The target is a PAS domain-containing protein from unclassified Elusimicrobiota, and the sequence used here may be just one domain of it.

Target sequence: MIKNIQEYYRCILDNLTGGLVSVDLNGKVVYLNPMAGKILRLEADTCCTEMQYEKAFEAFPALKDVIRETIETGKCVRRAEISIMHANTPLVIGYSTMLVKNHEGTELGVTVIFQDISFVNKK

The site combines strand residues (R79–E81, S83, V92, G94, Y95 and I113–Q115) with two loop segments, L16–G18 and I117–K123. The binder is a nanobody of 122 residues, numbered sequentially along its chain rather than by an antibody scheme.

Starting design: QVQLQESGGGLVQAGGSLRLSCAASGNTDSIAYTGWYRQAPGKERELVAGITSGGFILYADSVKGRFTISRDNAKNTVYLQMNSLKPEDTAVYYCAVLSWGDFEFEGYDEYWGQGTQVTVSS

Here is the predicted structure of the unmutated complex.
């Protein structure tokens, strides 16, 4: 049975089939789920929480630009595309952005939800 | 909620050409990617070519320069023009689609066609 509701919420996020990155309004990474690590091909055991997103994603300039623009403008997008070159391997990422707000409507951060839409490795 | 119909397969001599079509129906506004895959007997399915809704195009190395993928948005149809066909191109060719779900945090749904046979005689 569920013993700790916060652990259960984390398990939900960890089991998402899409990648998820959340940063606060100061640009600090709050959460990155395992699927985000797989899609971005991060090294095993890479931990990005508590890092500034510019450093955490320095190899992914298009993703940094998406996060930066969302923080600065507060404007979100749905079903957009970016291409990323990582270690000479091209990826096409489909993504959506959202603001994270508390119950009072105060903005706390931004979240990017994304998928590898290259479909290259599907067998 | 996407249905796919492949057509255009058949028998052709080596060096010949075929054009495959993948017509999509249903909730086509949510399609993020359409791809062609092939599976020869006794082998695993492999990517041939793909195109995203934003127009990015991918090819397998084995078909670059010979095959061209294109899309007609008015007809909701993706084409694969196959030129300079070789006996090793013989396979069942499948169309596949990734479609956004209603809830973006849940990722994509996959849809597959039934396949169309391409046979290239030597």
């Amino acid at each position: 049975m569920i013993k700790n509701i916060q652990e259960y919420y984390r398990c939900i996020l960890d089991n998402l089939t899409g990648g998820l990155v959340s940063v606060d309004l100061n640009g600090k990474v709050v959460y990155l789920n395992p699927m985000a690590g797989k899609i971005l091909r991060l090294e095993a055991d890479t931990c990005c929480t508590e890092m500034q997103y510019e450093k955490a994603f320095e190899a992914f300039p298009a993703l940094k630009d998406v996060i930066r623009e969302t923080i600065e403008t507060g404007k979100c997008v749905r079903r957009a595309e970016i291409s990323i070159m990582h270690a000479n391997t091209p990826l096409v990422i489909g993504y959506s952005t959202m603001l994270v707000k508390n119950h009072e409507g105060t903005e706390l951060g931004v979240t990017v939800i994304f998928q590898d839409i290259s479909f290259v490795n599907k067998k | 909620q996407v249905q796919l119909q492949e057509s255009g397969g058949g028998l052709v001599q080596a060096g010949g050409s075929l054009r495959l079509s993948c017509a999509a129906s249903g909730n086509t506004d949510s399609i993020a990617y359409t791809g062609w895959y092939r599976q020869a007997p006794g082998k695993e399915r492999e990517l041939v070519a793909g195109i995203t809704s934003g127009g990015f195009i991918l090819y397998a190395d084995s078909v670059k320069g010979r095959f061209t993928i294109s899309r007609d948005n008015a007809k909701n149809t993706v084409y694969l023009q196959m030129n300079s066909l070789k006996p090793e191109d013989t396979a069942v060719y499948y169309c596949a689609v990734l479609s956004w779900g209603d809830f973006e945090f849940e990722g994509y749904d996959e849809y597959w066609g039934q396949g169309t046979q391409v046979t290239v005689s030597s």

All structures and binding effects described here are computed, not measured. The starting design has no reliably predicted placement on the target. It serves as the initial running best, and each variant is built on the running best and compared with it. Substitutions are always in the binder.

Honestly, the S30→H + Y33→L variant looks like a step backward in predicted binding. Both CDR1 positions change, but the binder still has no dependable placement, so contacts cannot explain the decline. The starting design stays.

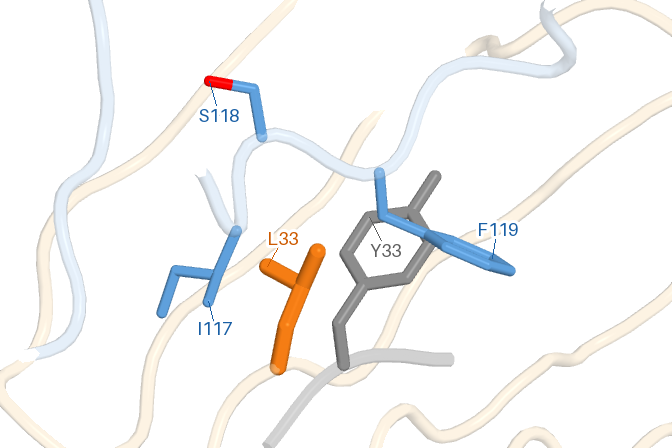
Y33→L near target I117, S118 and F119, with the old side chain gray, the new one orange and target residues blue. These views use one predicted model apiece and draw its polar contacts as dashes; a bond that most other predictions lack is treated as absent in the text.

Relative to the running best, S30→H + G54→Q makes the modelled interaction weaker. The pose remains uncertain, and the pair is dropped. S30→H is common to both variants so far, though neither separates it from its partner.

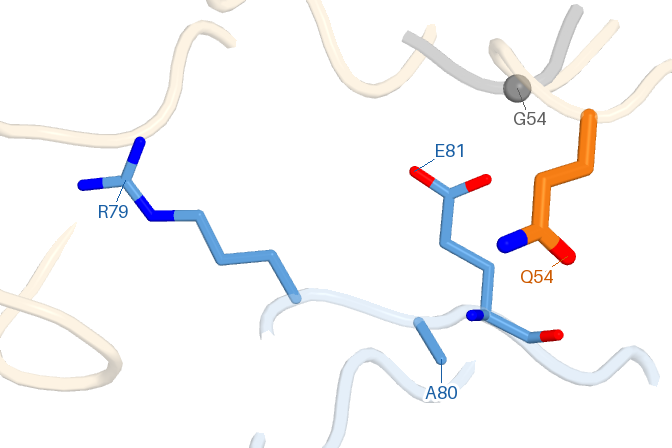
G54→Q beside target R79, A80 and E81.

Y33→R + F56→I is predicted to strengthen binding, and the binder now takes a defined position. In CDR1, R33 hydrogen bonds to the backbone of target I117 and S118 and rests against F119. In CDR2, I56 only grazes target E81, S83 and V92. Arginine's long reach and hydrogen-bond donors suit exposed backbone carbonyls, which may anchor the pose, but the credit belongs to the pair. Both are carried forward.

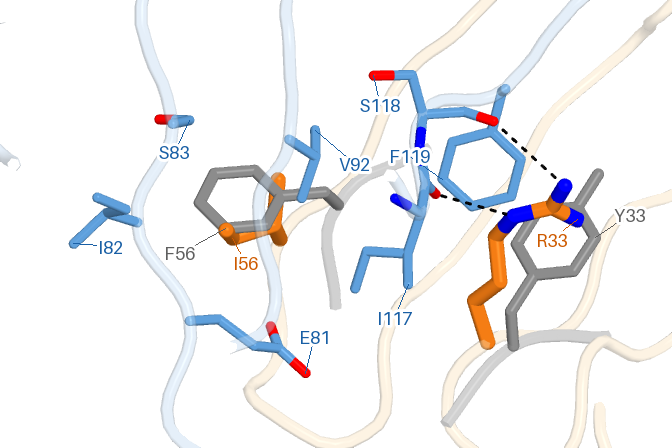
Y33→R + F56→I among target E81, I82, S83, V92, I117, S118 and F119.

With T34→L + D102→G, predicted binding goes down. Position 34 just brushes target F119 either way, while G102 gives up the aspartate's faint contact with target R78 and R79. Binder E104 gains a salt bridge to R79 and loses contact with target S96. These mixed changes explain little, although glycine may loosen CDR3. Neither substitution is kept.

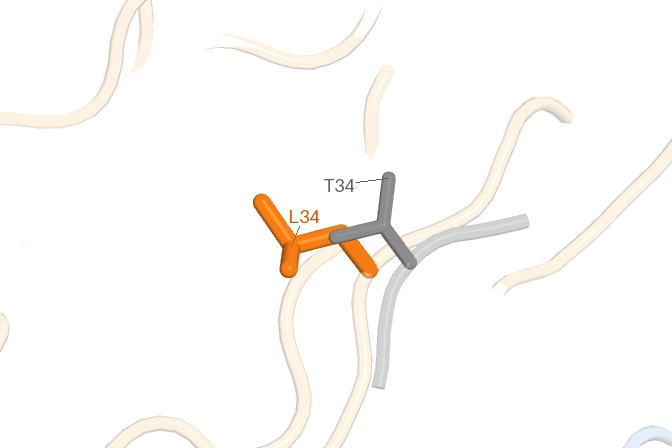
T34→L, with no target residue near enough to be drawn.

The F105→I variant looks like a wash in the predictions. Isoleucine preserves this CDR3 position's contact with target L16, adds I113 and forms a backbone hydrogen bond with G18, while binder T52 stops leaning on target E81. Either hydrophobic side chain seems to serve, and F105 stays.

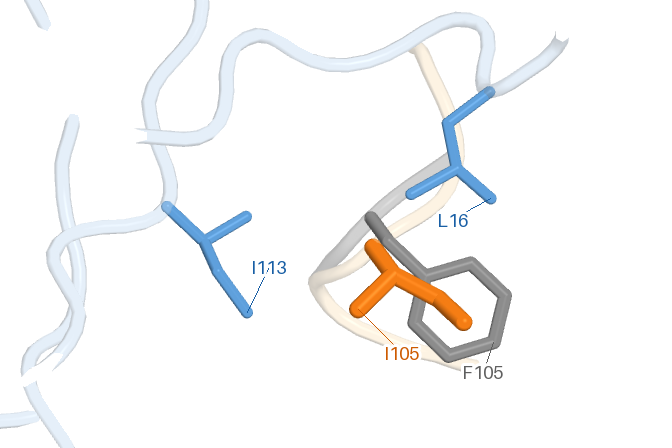
F105→I next to target L16 and I113.

Compared with the running best, G35→Y + L98→A makes the predicted interaction weaker, and the pose becomes unreliable. G35 had lightly touched target F119, and L98 in CDR3 had lain against target I117. Tyrosine may crowd the first spot, or alanine may leave a gap at the second. The pair is discarded.

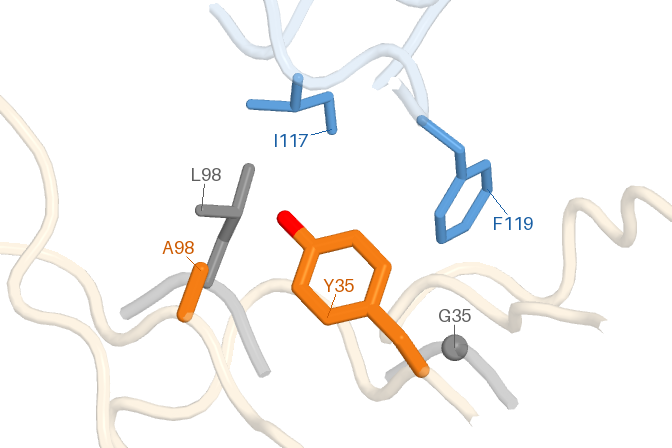
G35→Y + L98→A near target I117 and F119.

Y108→L strengthens modelled binding by a large margin. The CDR3 tyrosine had hydrogen bonded to the backbone of target D116, whereas leucine sits against target Q115. Binder R45 also loses a backbone hydrogen bond with target K122. The contacts alone do not account for such a gain, but a compact nonpolar side chain may fit better here. This variant becomes the running best.

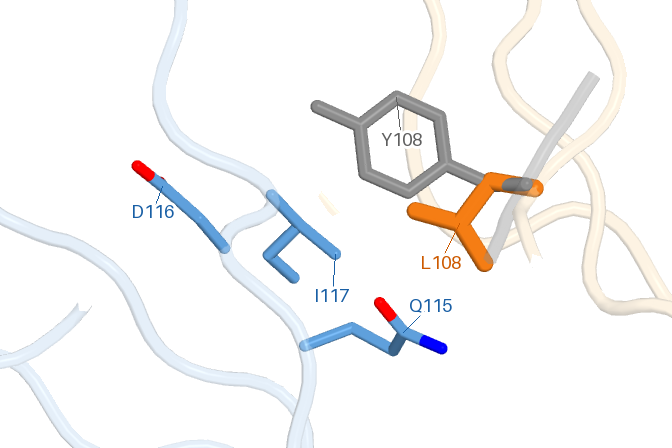
Y108→L alongside target Q115, D116 and I117.

What happens to predicted binding with T52→K is that it drops sharply. The CDR2 threonine had hydrogen bonded to target E81 and nestled against both E81 and F119. With lysine, the binder no longer settles into a dependable pose. A positive charge near glutamate sounds attractive, but this space probably needs a short side chain. T52 stays.

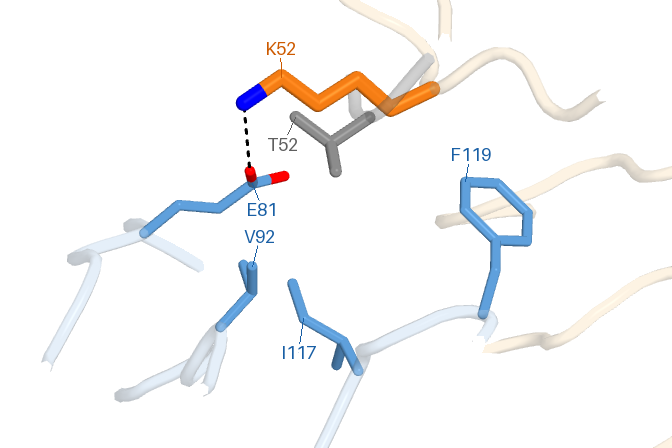
T52→K amid target E81, V92, I117 and F119.

Honestly, the L58→I variant looks like a wash for expected affinity. Both isomers meet target F119 from CDR2, suggesting that this contact tolerates a change in branching. L58 is retained.

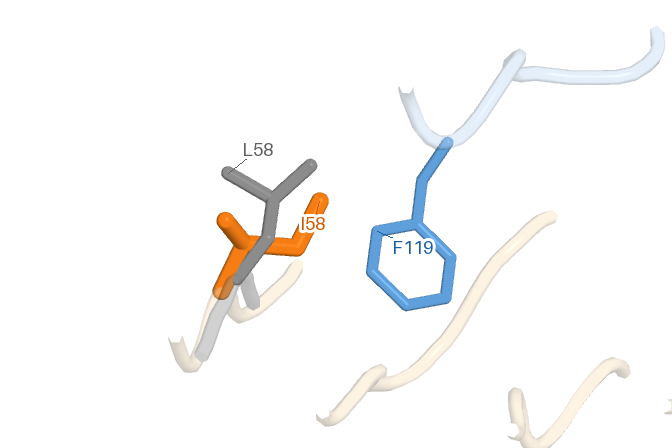
L58→I against target F119.

Relative to the running best, G50→Y + E106→N makes the computed interaction weaker. Y50 contacts target S118, where glycine had skimmed F119, and N106 preserves a backbone hydrogen bond to target Q115. Binder T52 and L108 gain contact with target I117, and F105 with I113. However, binder R33 leaves F119, and framework residues Y37 and R45 leave target K122. The added ring may shift the binder, though it is not tested alone. The pair is dropped.

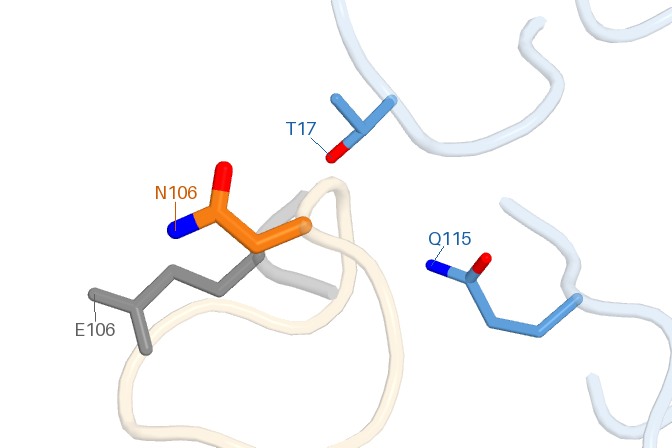
E106→N near target T17 and Q115.

G55→N + L98→Y is predicted to weaken binding. N55 loses glycine's slight contact with target E81, and Y98 trades contact with target I117 for a hydrogen bond to K122. Binder R33 and L108 pick up I117, while R45 loses K122. Both variants that replace L98 fare worse, hinting that leucine suits I117, although each carries a second substitution. The running best stands.

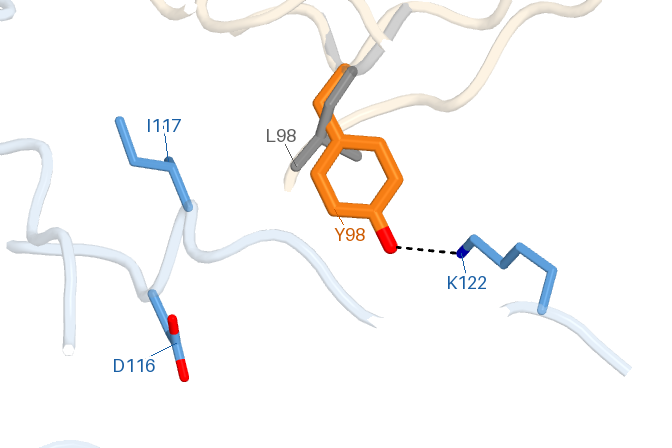
L98→Y with target D116, I117 and K122.

With G35→I + E106→L, predicted binding stays about level. I35 makes fuller contact with target F119, and L106 keeps the hydrogen bond to target Q115, which uses the binder's backbone and so needs no particular side chain. Binder A32, Y37 and F105 gain contacts with target I117, V120 and I113, respectively. More contacts bring no clear benefit, and neither substitution is adopted.

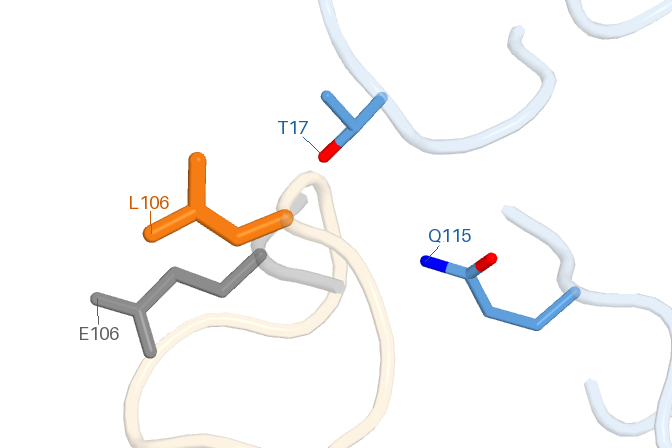
E106→L near target T17 and Q115.

The G54→Q variant, now without a partner substitution, looks like a wash in the model. Glutamine retains this CDR2 position's backbone hydrogen bond to target E81, adds another to the E81 backbone and lies against A80 and E81. The cost of ordering a flexible side chain may offset these gains. The running best is unchanged.

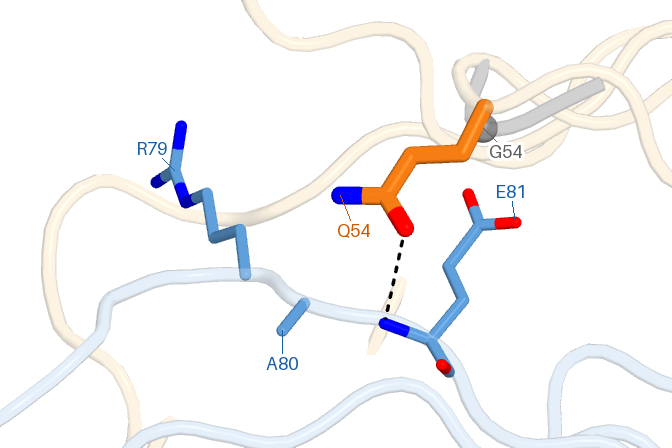
G54→Q on its own, beside target R79, A80 and E81.

Relative to the running best, G54→Q + E104→P makes the predicted interaction stronger. Q54 makes the same contacts as it does alone. E104 had formed salt bridges with target R78 and R79 and touched S96, whereas P104 meets target I113 and hydrogen bonds through its backbone to T17. Binder R33, W100 and F103 gain contact with target S118, I117 and G18, respectively. Binder S53 loses a hydrogen bond to E81, W100 leaves Q115, and G101 loses a hydrogen bond to R79.

Because G54→Q alone is neutral, proline probably drives the gain, perhaps by stiffening CDR3 in a shape that fits near T17 and I113. Both substitutions are carried forward.

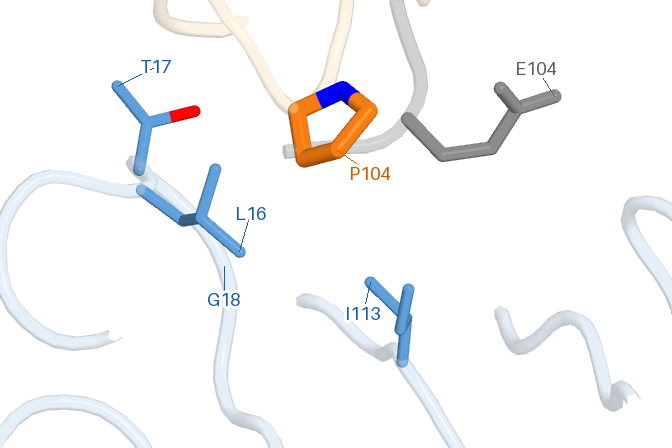
E104→P with target L16, T17, G18 and I113, the old binder overlaid on the new pose.

T34→A + E110→L weakens modelled binding severely. Position 34 remains at the fringe of target F119, but L110 loses the glutamate's salt bridge to target K122 and finds no stable replacement. Binder F103 leaves target G18 and I113, and R33 leaves S118, while the earlier contacts of S53, W100 and G101 return. The missing charge pair is the likeliest cause, though it is not isolated. The pair is rejected.

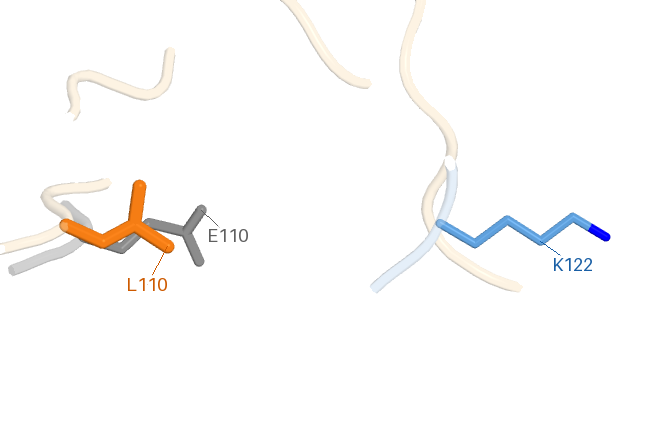
E110→L near target K122.

What happens to expected binding with Q54→H + L108→Q is that it falls steeply. H54 still hydrogen bonds to target E81 but no longer reaches A80, and Q108 touches target Q115 as leucine did. Binder D29 and S53 gain hydrogen bonds to target R79 and E81, respectively. These changes hardly explain so large a loss, but burying a polar amide at 108 could be costly. Q54 and L108 stay.

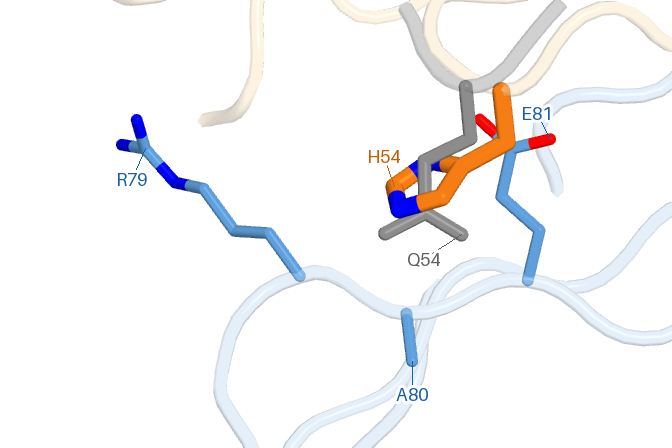
Q54→H beside target R79, A80 and E81.

Honestly, the I56→Y + L108→S variant looks like a big step backward in predicted binding. Y56 keeps contact with target V92 and adds S83, while S108 swaps leucine's snug contact with target Q115 for a hydrogen bond. Binder S53 regains its bond to target E81, but Q54 loses one to the E81 backbone. W100 shifts from target I117 to Q115, and P104 loses its backbone-to-backbone bond with T17. A polar residue at 108 again accompanies a large loss, though Y56 may contribute. Neither is kept.

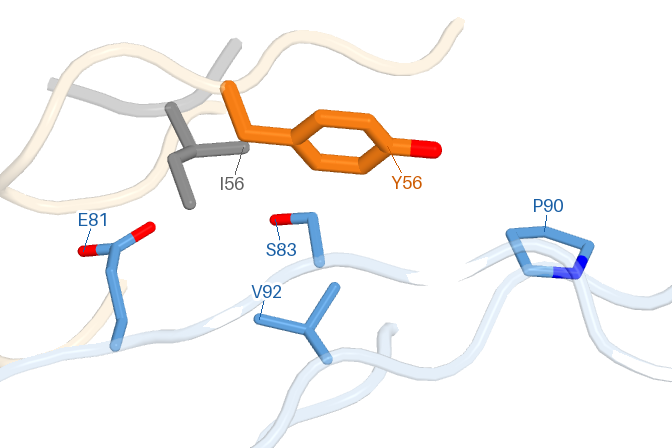
I56→Y among target E81, S83, P90 and V92.

Compared with the running best, G35→H + I51→G makes the modelled interaction weaker. H35 hydrogen bonds to the backbone of target S118 and presses against S118, F119 and V120, while G51 loses a marginal contact with F119. Binder R33 gives up S118 and F119, instead touching target V92 and I117 and forming a salt bridge with E81. Histidine may displace the arginine, or glycine may destabilize the base of CDR2. The pair is dropped.

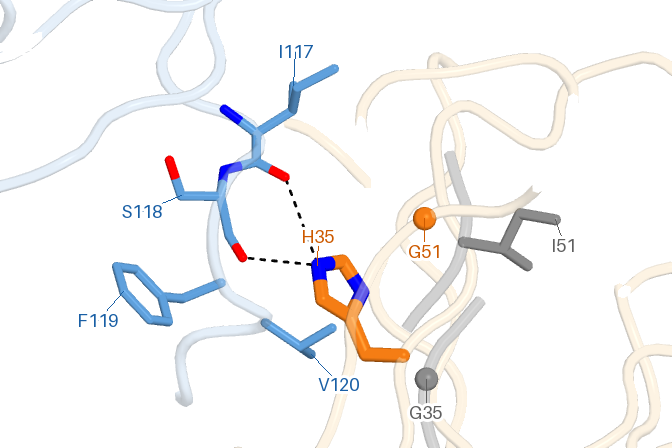
G35→H + I51→G near target I117, S118, F119 and V120.

The best design overall carries Y33→R + G54→Q + F56→I + E104→P + Y108→L. It is predicted to bind far better than the starting design, and its interface is modelled with confidence.

Final design: QVQLQESGGGLVQAGGSLRLSCAASGNTDSIARTGWYRQAPGKERELVAGITSQGIILYADSVKGRFTISRDNAKNTVYLQMNSLKPEDTAVYYCAVLSWGDFPFEGLDEYWGQGTQVTVSS

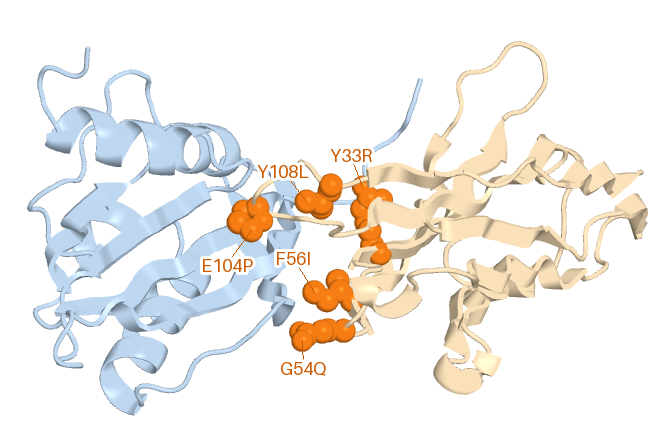
The whole final complex, with the target pale blue, the binder pale orange and side chains that differ from the start as orange spheres.

The predictions favor a binder that grips the target's I117–K123 loop with both polar and nonpolar groups. Binder R33 supplies hydrogen bonds to the backbone of I117 and S118, while hydrophobic L47 and L58 cover F119, and L98 and W100 cover I117. Target K122 is met by acidic E110, supported by framework residues Y37, R45 and W112.

On the strands, the predictions favor a short hydrogen-bonding side chain at binder position 52, facing target E81, with backbone bonds from 53 and 54 and with I56 against target V92. In CDR3, they favor F103 and a rigid P104 near target T17, G18 and I113, a hydrophobic residue at 105 against L16, and above all leucine at 108 against Q115.

The clearest things to avoid are lysine at 52 and a return to tyrosine at 108. Paired substitutions also argue, less firmly, against polar residues at 108, losing the acid at 110, replacing L98, and placing rings at 35 or 50. Extra hydrogen bonds or salt bridges do not by themselves improve predicted binding here, and how well a side chain fits appears to matter more.